# Design review: a minibinder against a Bacteroidota Mrr domain protein

The target was a restriction endonuclease type IV Mrr domain-containing protein from Bacteroidota, or possibly one domain of it.

Target sequence: MLNENNIVSLLAEHLKRNGYKINQALLTHQQGIDIIAESTKHMLYIEAKGETSSKEDSDRYGDPFNNSQIISHVSRAILASMKILHDKPAGSKTKAGIALPDTPPHRDLVEKVFNPIKTLGIKVFFVSDKNVVEQ

Starting binder: RRRRSREEREEEEEEEDRRARRQWKKAIKRFERALDRFERRNDDGDDDDDDAELAERALMGMVRALQRPYQLEREQ

Folding the sequences together gives this model.
């Protein structure tokens, strides 16, 4: 299972291999956008979410998030992406995306709302130990 | 002449951009409020398919609200 720091690290490596310069890759407790990457054509801003949780206490740190938490995390990532796209300067070349664990609960939720996500112009990355898949 | 008409078109486009940005801001606020309500009701972590549907409906409503002003300006 991947925590948010794992998602950020794996996606940053993937983006480097695909021609991006990583301007920012934040760890837990740092404020700001989780990944800021730059290509020759645009800036890419990404919010990342992990799949592990201790919901109340340390009762099983590393336990997967439940369905309600996954809905909240995906929705918060979308909301952050919308704010980024809304606040961009006119004429700027800004893209926004979300990075999620490559697991059935995350894929199933995104599939249900993929048309709105695509219409908003938000990129989606599914991250696993083995690869990164852009939808 | 035609240059004056061009300036008038530029002013109209700027006004449309401001309107689109206001609609974006409204959609963002509506989505955020719906999400806050969802998170407050879901304090014990039970699976709740009705809440998933609520979030999906809010996203779909938001897309409809944004699609017209954004797409009209950009890609037509």
């Amino acid at each position: 299972m991947l925590n948010e720091n794992n998602i950020v690290s794996l996606l940053a490596e993937h983006l480097k291999r695909n021609g991006y310069k990583i301007n920012q890759a934040l760890l837990t407790h740092q404020q700001g956008i989780d990944i800021i990457a730059e290509s020759t054509k645009h800036m890419l801003y990404i919010e990342a979410k992990g799949e592990t949780s201790s919901k109340e206490d340390s009762d099983r740190y590393g336990d997967p998030f439940n369905n309600s938490q996954i809905i909240s995390h995906v929705s918060r990532a979308i909301l952050a992406s919308m704010k980024i796209l809304h606040d961009k300067p006119a004429g700027s070349k800004t893209k926004a995306g979300i990075a999620l664990p490559d697991t059935p609960p995350h894929r199933d939720l995104v599939e249900k709302v993929f048309n709105p996500i695509k219409t908003l112009g938000i990129k989606v990355f599914f991250v696993s130990d083995k690869n990164v898949v852009e939808q | 002449r035609r240059r004056r008409s061009r300036e008038e078109r530029e002013e109209e486009e700027e006004e449309e951009d401001r309107r689109a940005r206001r609609q974006w801001k409204k959609a963002i606020k509506r989505f955020e409020r719906a999400l806050d309500r969802f998170e407050r009701r879901n304090d014990d972590g039970d699976d709740d398919d009705d809440d998933a549907e609520l979030a999906e409906r809010a996203l779909m409503g938001m897309v409809r609200a944004l699609q017209r002003p954004y797409q009209l300006e950009r890609e037509q």

All structures and shifts in binding described here were computed, not measured.

## Design 1: R21H

Arg21, in the binder's first helix, rested against target His86. When R21H was modeled, the complex was about as stable as before, so the starting binder remained the baseline. His21 kept the contact and added hydrogen bonds to His86, but binder Phe38 and Glu39 each lost an interaction with target Ser72, which may have offset the gain.

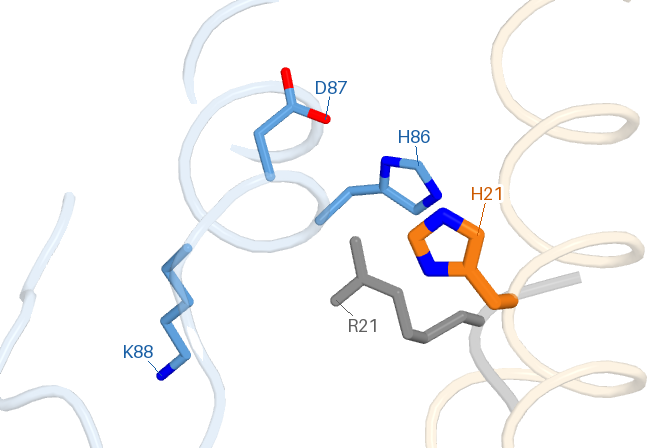
R21H beside target His86, Asp87 and Lys88, with the old side chain in gray, the new one in orange and target residues in blue. Throughout, dashed lines are the polar contacts of just the one model drawn; only those that persist from model to model count as bonds in the text.

## Design 2: F38I+L66V

Binder Phe38, in the first helix, touched target Ser68, Ile71 and Ser72, while Leu66, in the second, touched target Met82. F38I+L66V was predicted to leave the binder about equally potent and was not kept. Ile38 made no lasting target contact, whereas Val66 reached both Met82 and Leu120. Losses at one site may have balanced gains at the other.

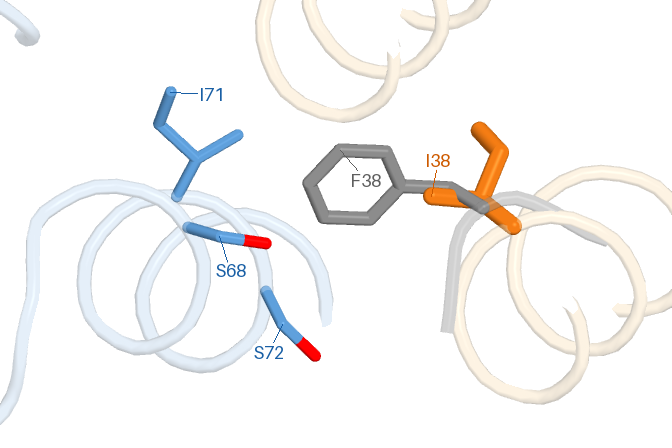
F38I with target Ser68, Ile71 and Ser72.

## Design 3: D17Y+E73Q

Neither Asp17 in the binder's first helix nor Glu73 in its second had a consistent target partner. D17Y+E73Q was computed to bind more tightly and became the baseline. Tyr17 only grazed target Ala90, while Gln73 hydrogen-bonded to the backbone of target Leu85. Binder Arg21, Trp24 and Lys25 also gained contacts around target Leu85 and His86. An amide can donate a hydrogen bond where a carboxylate cannot, which may have helped, but neither change was tested alone.

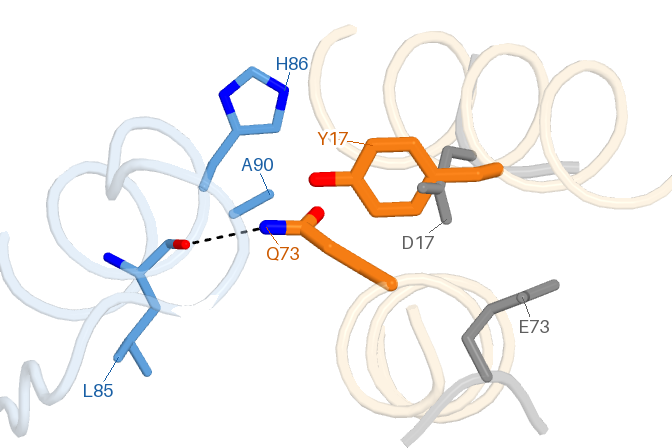
D17Y+E73Q near target Leu85, His86 and Ala90, with the old binder overlaid on the new pose.

## Design 4: L66V

Binder Leu66, which lay against target Met82, was now shortened on its own. L66V made no appreciable difference to predicted binding, and the baseline stood. Val66 again touched target Met82 and Leu120, while binder Met60 lost target Pro116. Either aliphatic side chain seemed to suit this hydrophobic patch.

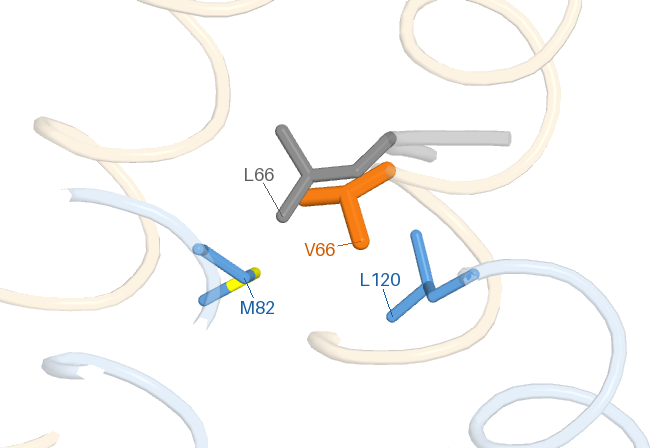
L66V with target Met82 and Leu120.

## Design 5: I28R+E56Q

Binder Ile28, in the first helix, contacted target Met82, Lys83 and His86. Glu56, in the second, touched target Ile71 and Leu109 and formed a salt bridge with Lys112. The I28R+E56Q mutant showed diminished binding in the prediction and was dropped.

Arg28 touched target Leu79 and Lys83 but no longer Met82 or His86, and Gln56 kept its neighbors without the salt bridge. The cost could have come from placing a positive charge beside Lys83, from losing the charge pair, or from both.

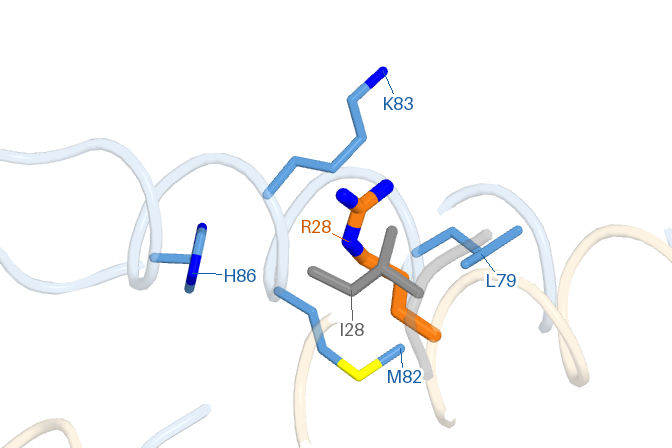
I28R among target Leu79, Met82, Lys83 and His86.

## Design 6: F38W

In the baseline, binder Phe38 touched target Ser68 and Ile71. Modeling F38W left the stability of the complex essentially unaffected, so phenylalanine stayed. The larger ring also reached target Ser72, while binder Gln67 lost its hydrogen bond to target Thr119. Together with the earlier isoleucine variant, this suggested that position 38 tolerated hydrophobic side chains of several sizes.

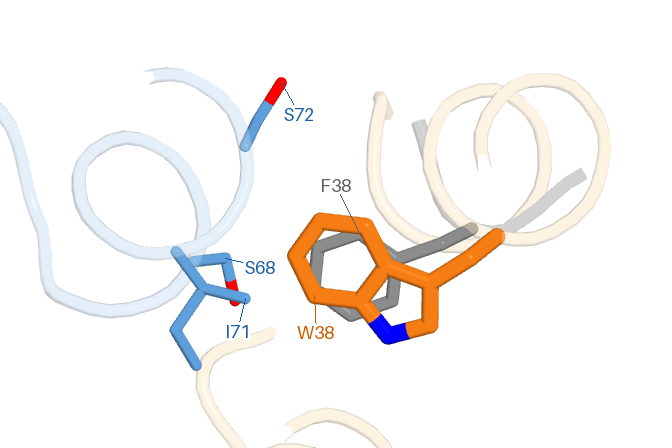
F38W with target Ser68, Ile71 and Ser72.

## Design 7: Y70R

Tyr70, late in the binder's second helix, leaned on target Leu120 and hydrogen-bonded to its backbone. Y70R gave an expected potency close to the baseline's and was not adopted. Arg70 made the same kinds of contact with target Thr119 instead, apparently trading one attachment for a comparable one.

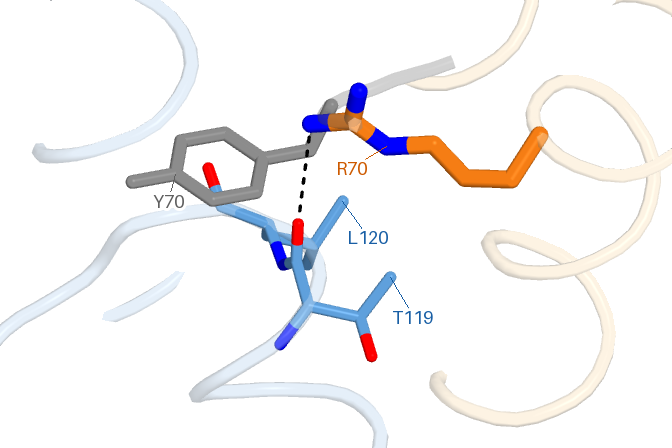
Y70R near target Thr119 and Leu120, with the old binder overlaid on the new pose.

## Design 8: E39N

Glu39, in the binder's first helix, sat against target Ser72, hydrogen-bonded to it and formed a salt bridge with target Arg76. E39N was predicted to bind far more loosely than the baseline and was discarded. The binder could not be placed reliably, so its new contacts were unknown. Asparagine is shorter and uncharged, and probably could not serve both partners.

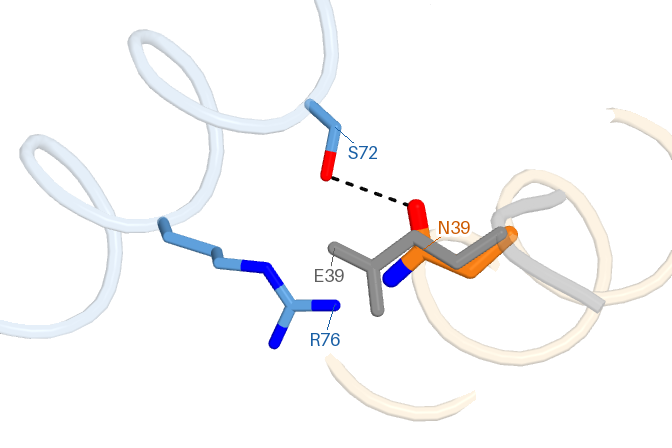
E39N with target Ser72 and Arg76.

## Design 9: N42I

Asn42, near the end of the binder's first helix, touched target Ser68 and hydrogen-bonded to it. N42I made predicted binding stronger and joined the baseline. Ile42 gave up the hydrogen bond but lay against both Ser68 and Gln69. Contacts shifted elsewhere too, with binder Met62 and Val63 reaching target Met82. Nonpolar packing may have been worth more here than a hydrogen bond that water could also supply.

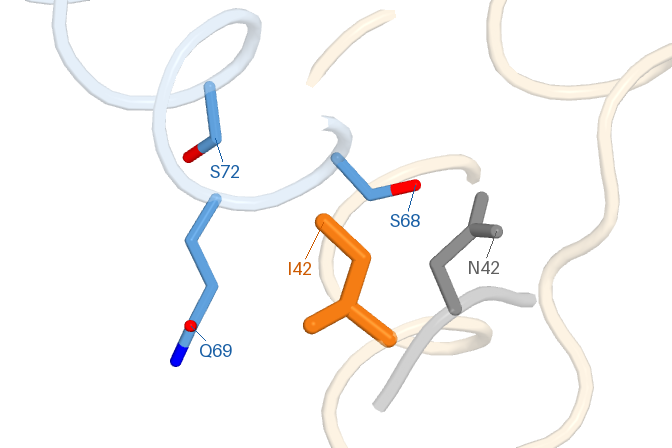
N42I with target Ser68, Gln69 and Ser72.

## Design 10: P69L+Y70R

Pro69, in the binder's second helix, had no regular target contact, while neighboring Tyr70 touched target Leu120 and bonded to its backbone. In the P69L+Y70R mutant, computed binding was greatly diminished, and the pair was rejected. Leu69 found no partner, and Arg70 only brushed target Leu85 and Leu120. Unlike in Design 7, arginine did not replace the tyrosine's hydrogen bond, although that alone hardly explained so large a drop.

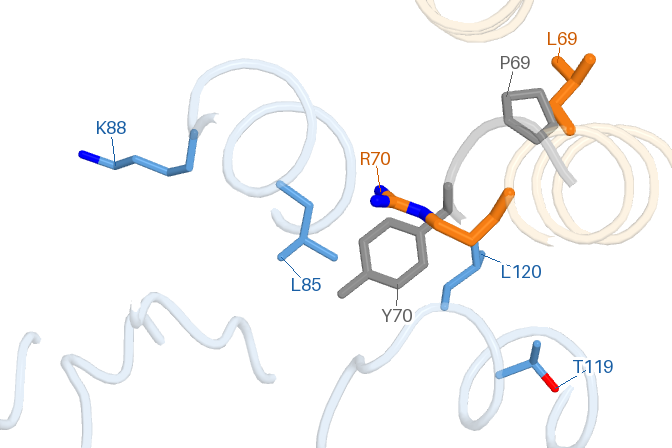
P69L+Y70R with target Leu85, Lys88, Thr119 and Leu120.

## Design 11: L35M+E39F

In the binder's first helix, Leu35 rested on target Ser75 and Arg76, one turn from Glu39 and its bonds to target Ser72 and Arg76. When L35M+E39F was modeled, the complex was strongly destabilized, and the baseline was retained.

Met35 scarcely reached Ser75. Phe39 covered Ser72, Ser75 and Arg76 but could not reproduce glutamate's polar bonds. Binder Glu32 and Asp36 also lost their salt bridges to Arg76, although Asp43 gained one. Disruption of this acidic cluster was a plausible cause, consistent with E39N, but L35M may have contributed.

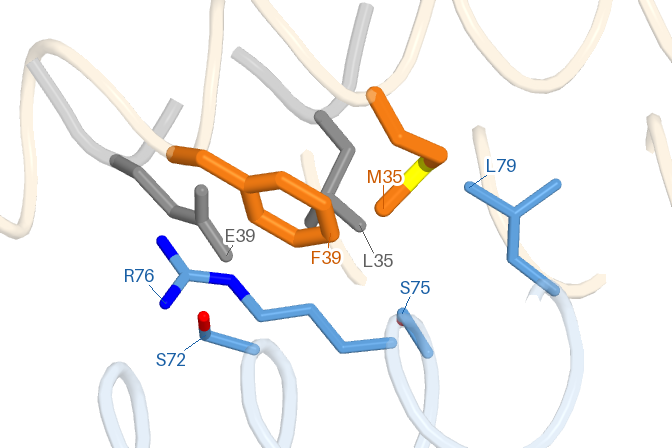
L35M+E39F with target Ser72, Ser75, Arg76 and Leu79.

## Design 12: M62F+L66V

Met62 and Leu66, a turn apart in the binder's second helix, both touched target Met82. M62F+L66V was predicted to render the binder more potent, and both changes were carried forward. Phe62 spanned target Leu79 and Met82, and Val66 spanned Met82 and Leu120, though binder Gln67 let go of target Thr119. Since L66V alone had been neutral on an earlier baseline, the ring's broader hydrophobic coverage was the likelier reason, but M62F was never isolated.

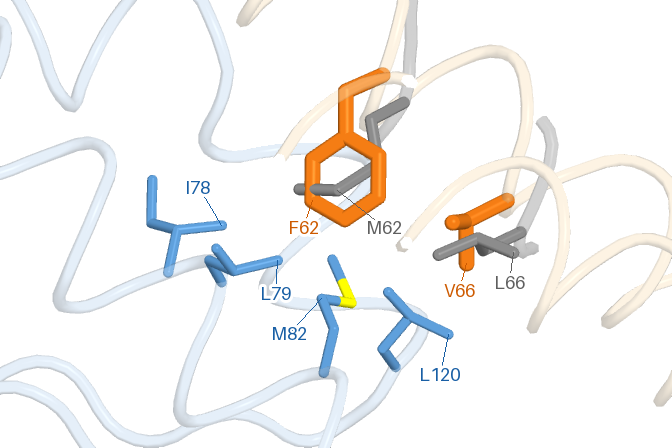
M62F+L66V with target Ile78, Leu79, Met82 and Leu120.

## Design 13: Y70R

Binder Tyr70 now touched target Thr119 and Leu120 without a hydrogen bond. In this setting, Y70R was computed to be roughly on par with the baseline and was left out. Arg70 held no persistent target contact, while binder Val63 gained target Ile117. The tyrosine's contacts appeared dispensable in this background.

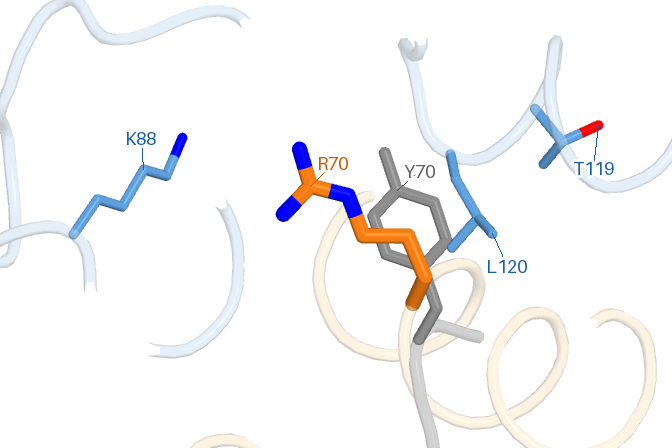
Y70R with target Lys88, Thr119 and Leu120.

## Design 14: P69L

Binder Pro69, still without a target partner, was replaced with Tyr70 left in place. P69L made modeled binding stronger and entered the baseline. Leu69 did not engage the target either, but binder Val63 regained target Met82, and Gln67 recovered its contact and hydrogen bond with target Thr119.

Proline disrupts helical hydrogen bonding, so leucine may have helped the second helix seat itself. Any such benefit depended on context, since the same change had fared very poorly alongside Y70R on an earlier baseline.

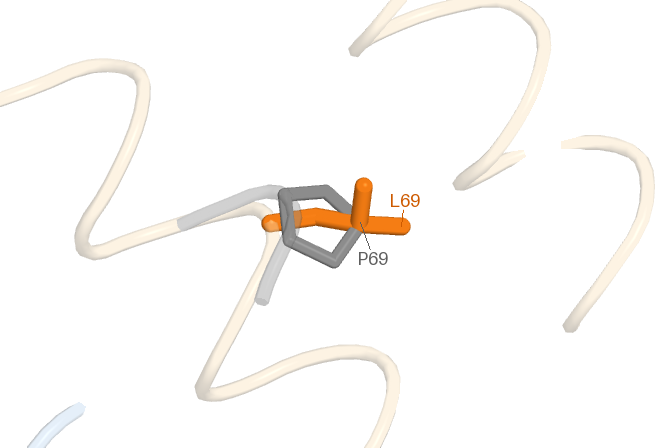
P69L, with no target residue near enough to be drawn.

## Design 15: K26A+R40Q

Lys26 and Arg40, in the binder's first helix, made no sustained contact with the target. The K26A+R40Q mutant preserved predicted binding at about the same level and was not kept. Neither new residue engaged the target, and binder Tyr70 lost contact with target Thr119. These two positive charges probably mattered little to the interface.

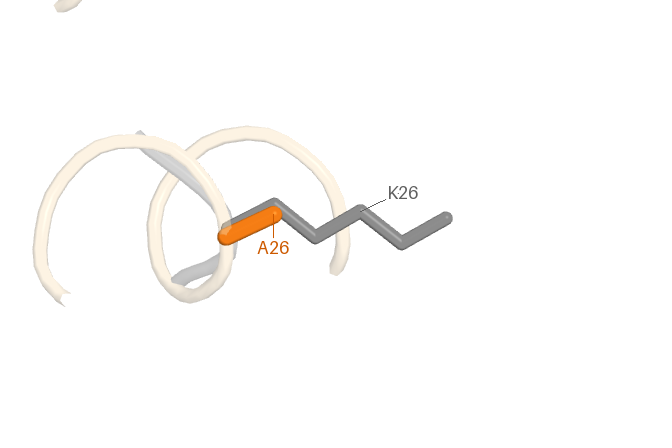
K26A, with no target residue within drawing range.

## Design 16: A58L

Ala58, in the binder's second helix, had no stable target contact. When A58L was modeled, the complex was largely unaffected, and the baseline was unchanged. Leu58 found no partner, while binder Glu56 exchanged packing against target Lys112 for Ile71. The extra bulk apparently covered no useful target surface.

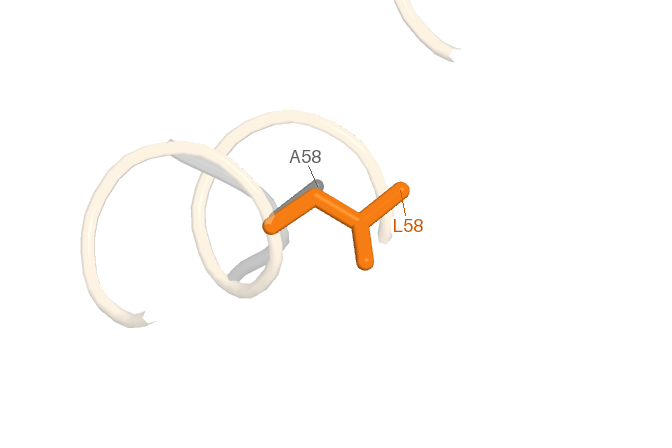
A58L, with no target residue close enough to show.

## The final design and what the target favors

The best design came from Design 14 and carried D17Y+N42I+M62F+L66V+P69L+E73Q. It was predicted to bind far better than the starting binder, with a confidently modeled interface, although Tyr17 and Gln73 were not among its steady contacts.

Final binder: RRRRSREEREEEEEEEYRRARRQWKKAIKRFERALDRFERRIDDGDDDDDDAELAERALMGFVRAVQRLYQLQREQ

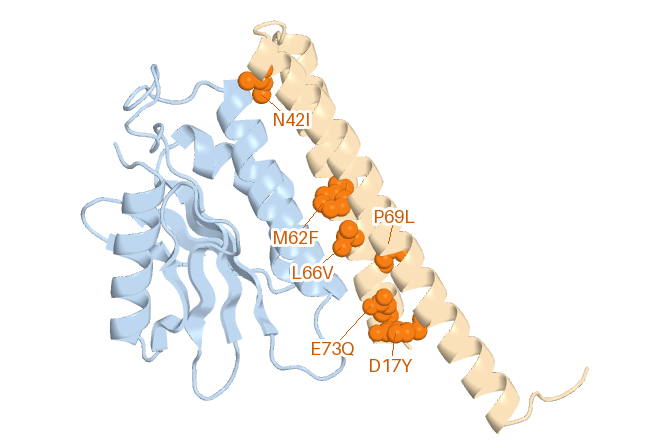
The whole final complex, with the target in pale blue, the binder in pale orange and side chains that differ from the start as orange spheres.

The predictions favored a two-helix binder that combined charge pairing with hydrophobic coverage. Acidic binder residues Glu32, Asp36 and Glu39 surrounded target Arg76, with Glu39 also bonding to target Ser72. Binder Glu32 and Glu56 paired with target Lys83 and Lys112, respectively.

Nonpolar binder residues carried much of the rest. Trp24, Ile28, Phe31, Leu35 and Phe62 followed the target surface from Ser75 to His86, including Leu79 and Met82. Binder Leu59, Val63 and Val66 extended that coverage to target Val113, Pro116 and Leu120, beside the hydrogen bond from binder Gln67 to target Thr119. The models preferred isoleucine to asparagine at binder position 42, and leucine to proline at 69 when Tyr70 was present. Positions 38 and 66 accepted each hydrophobic side chain tried.

The predictions argued most clearly against replacing binder Glu39. They also disfavored I28R+E56Q and P69L+Y70R as combinations, so changes near the end of the second helix were best judged together with their neighbors.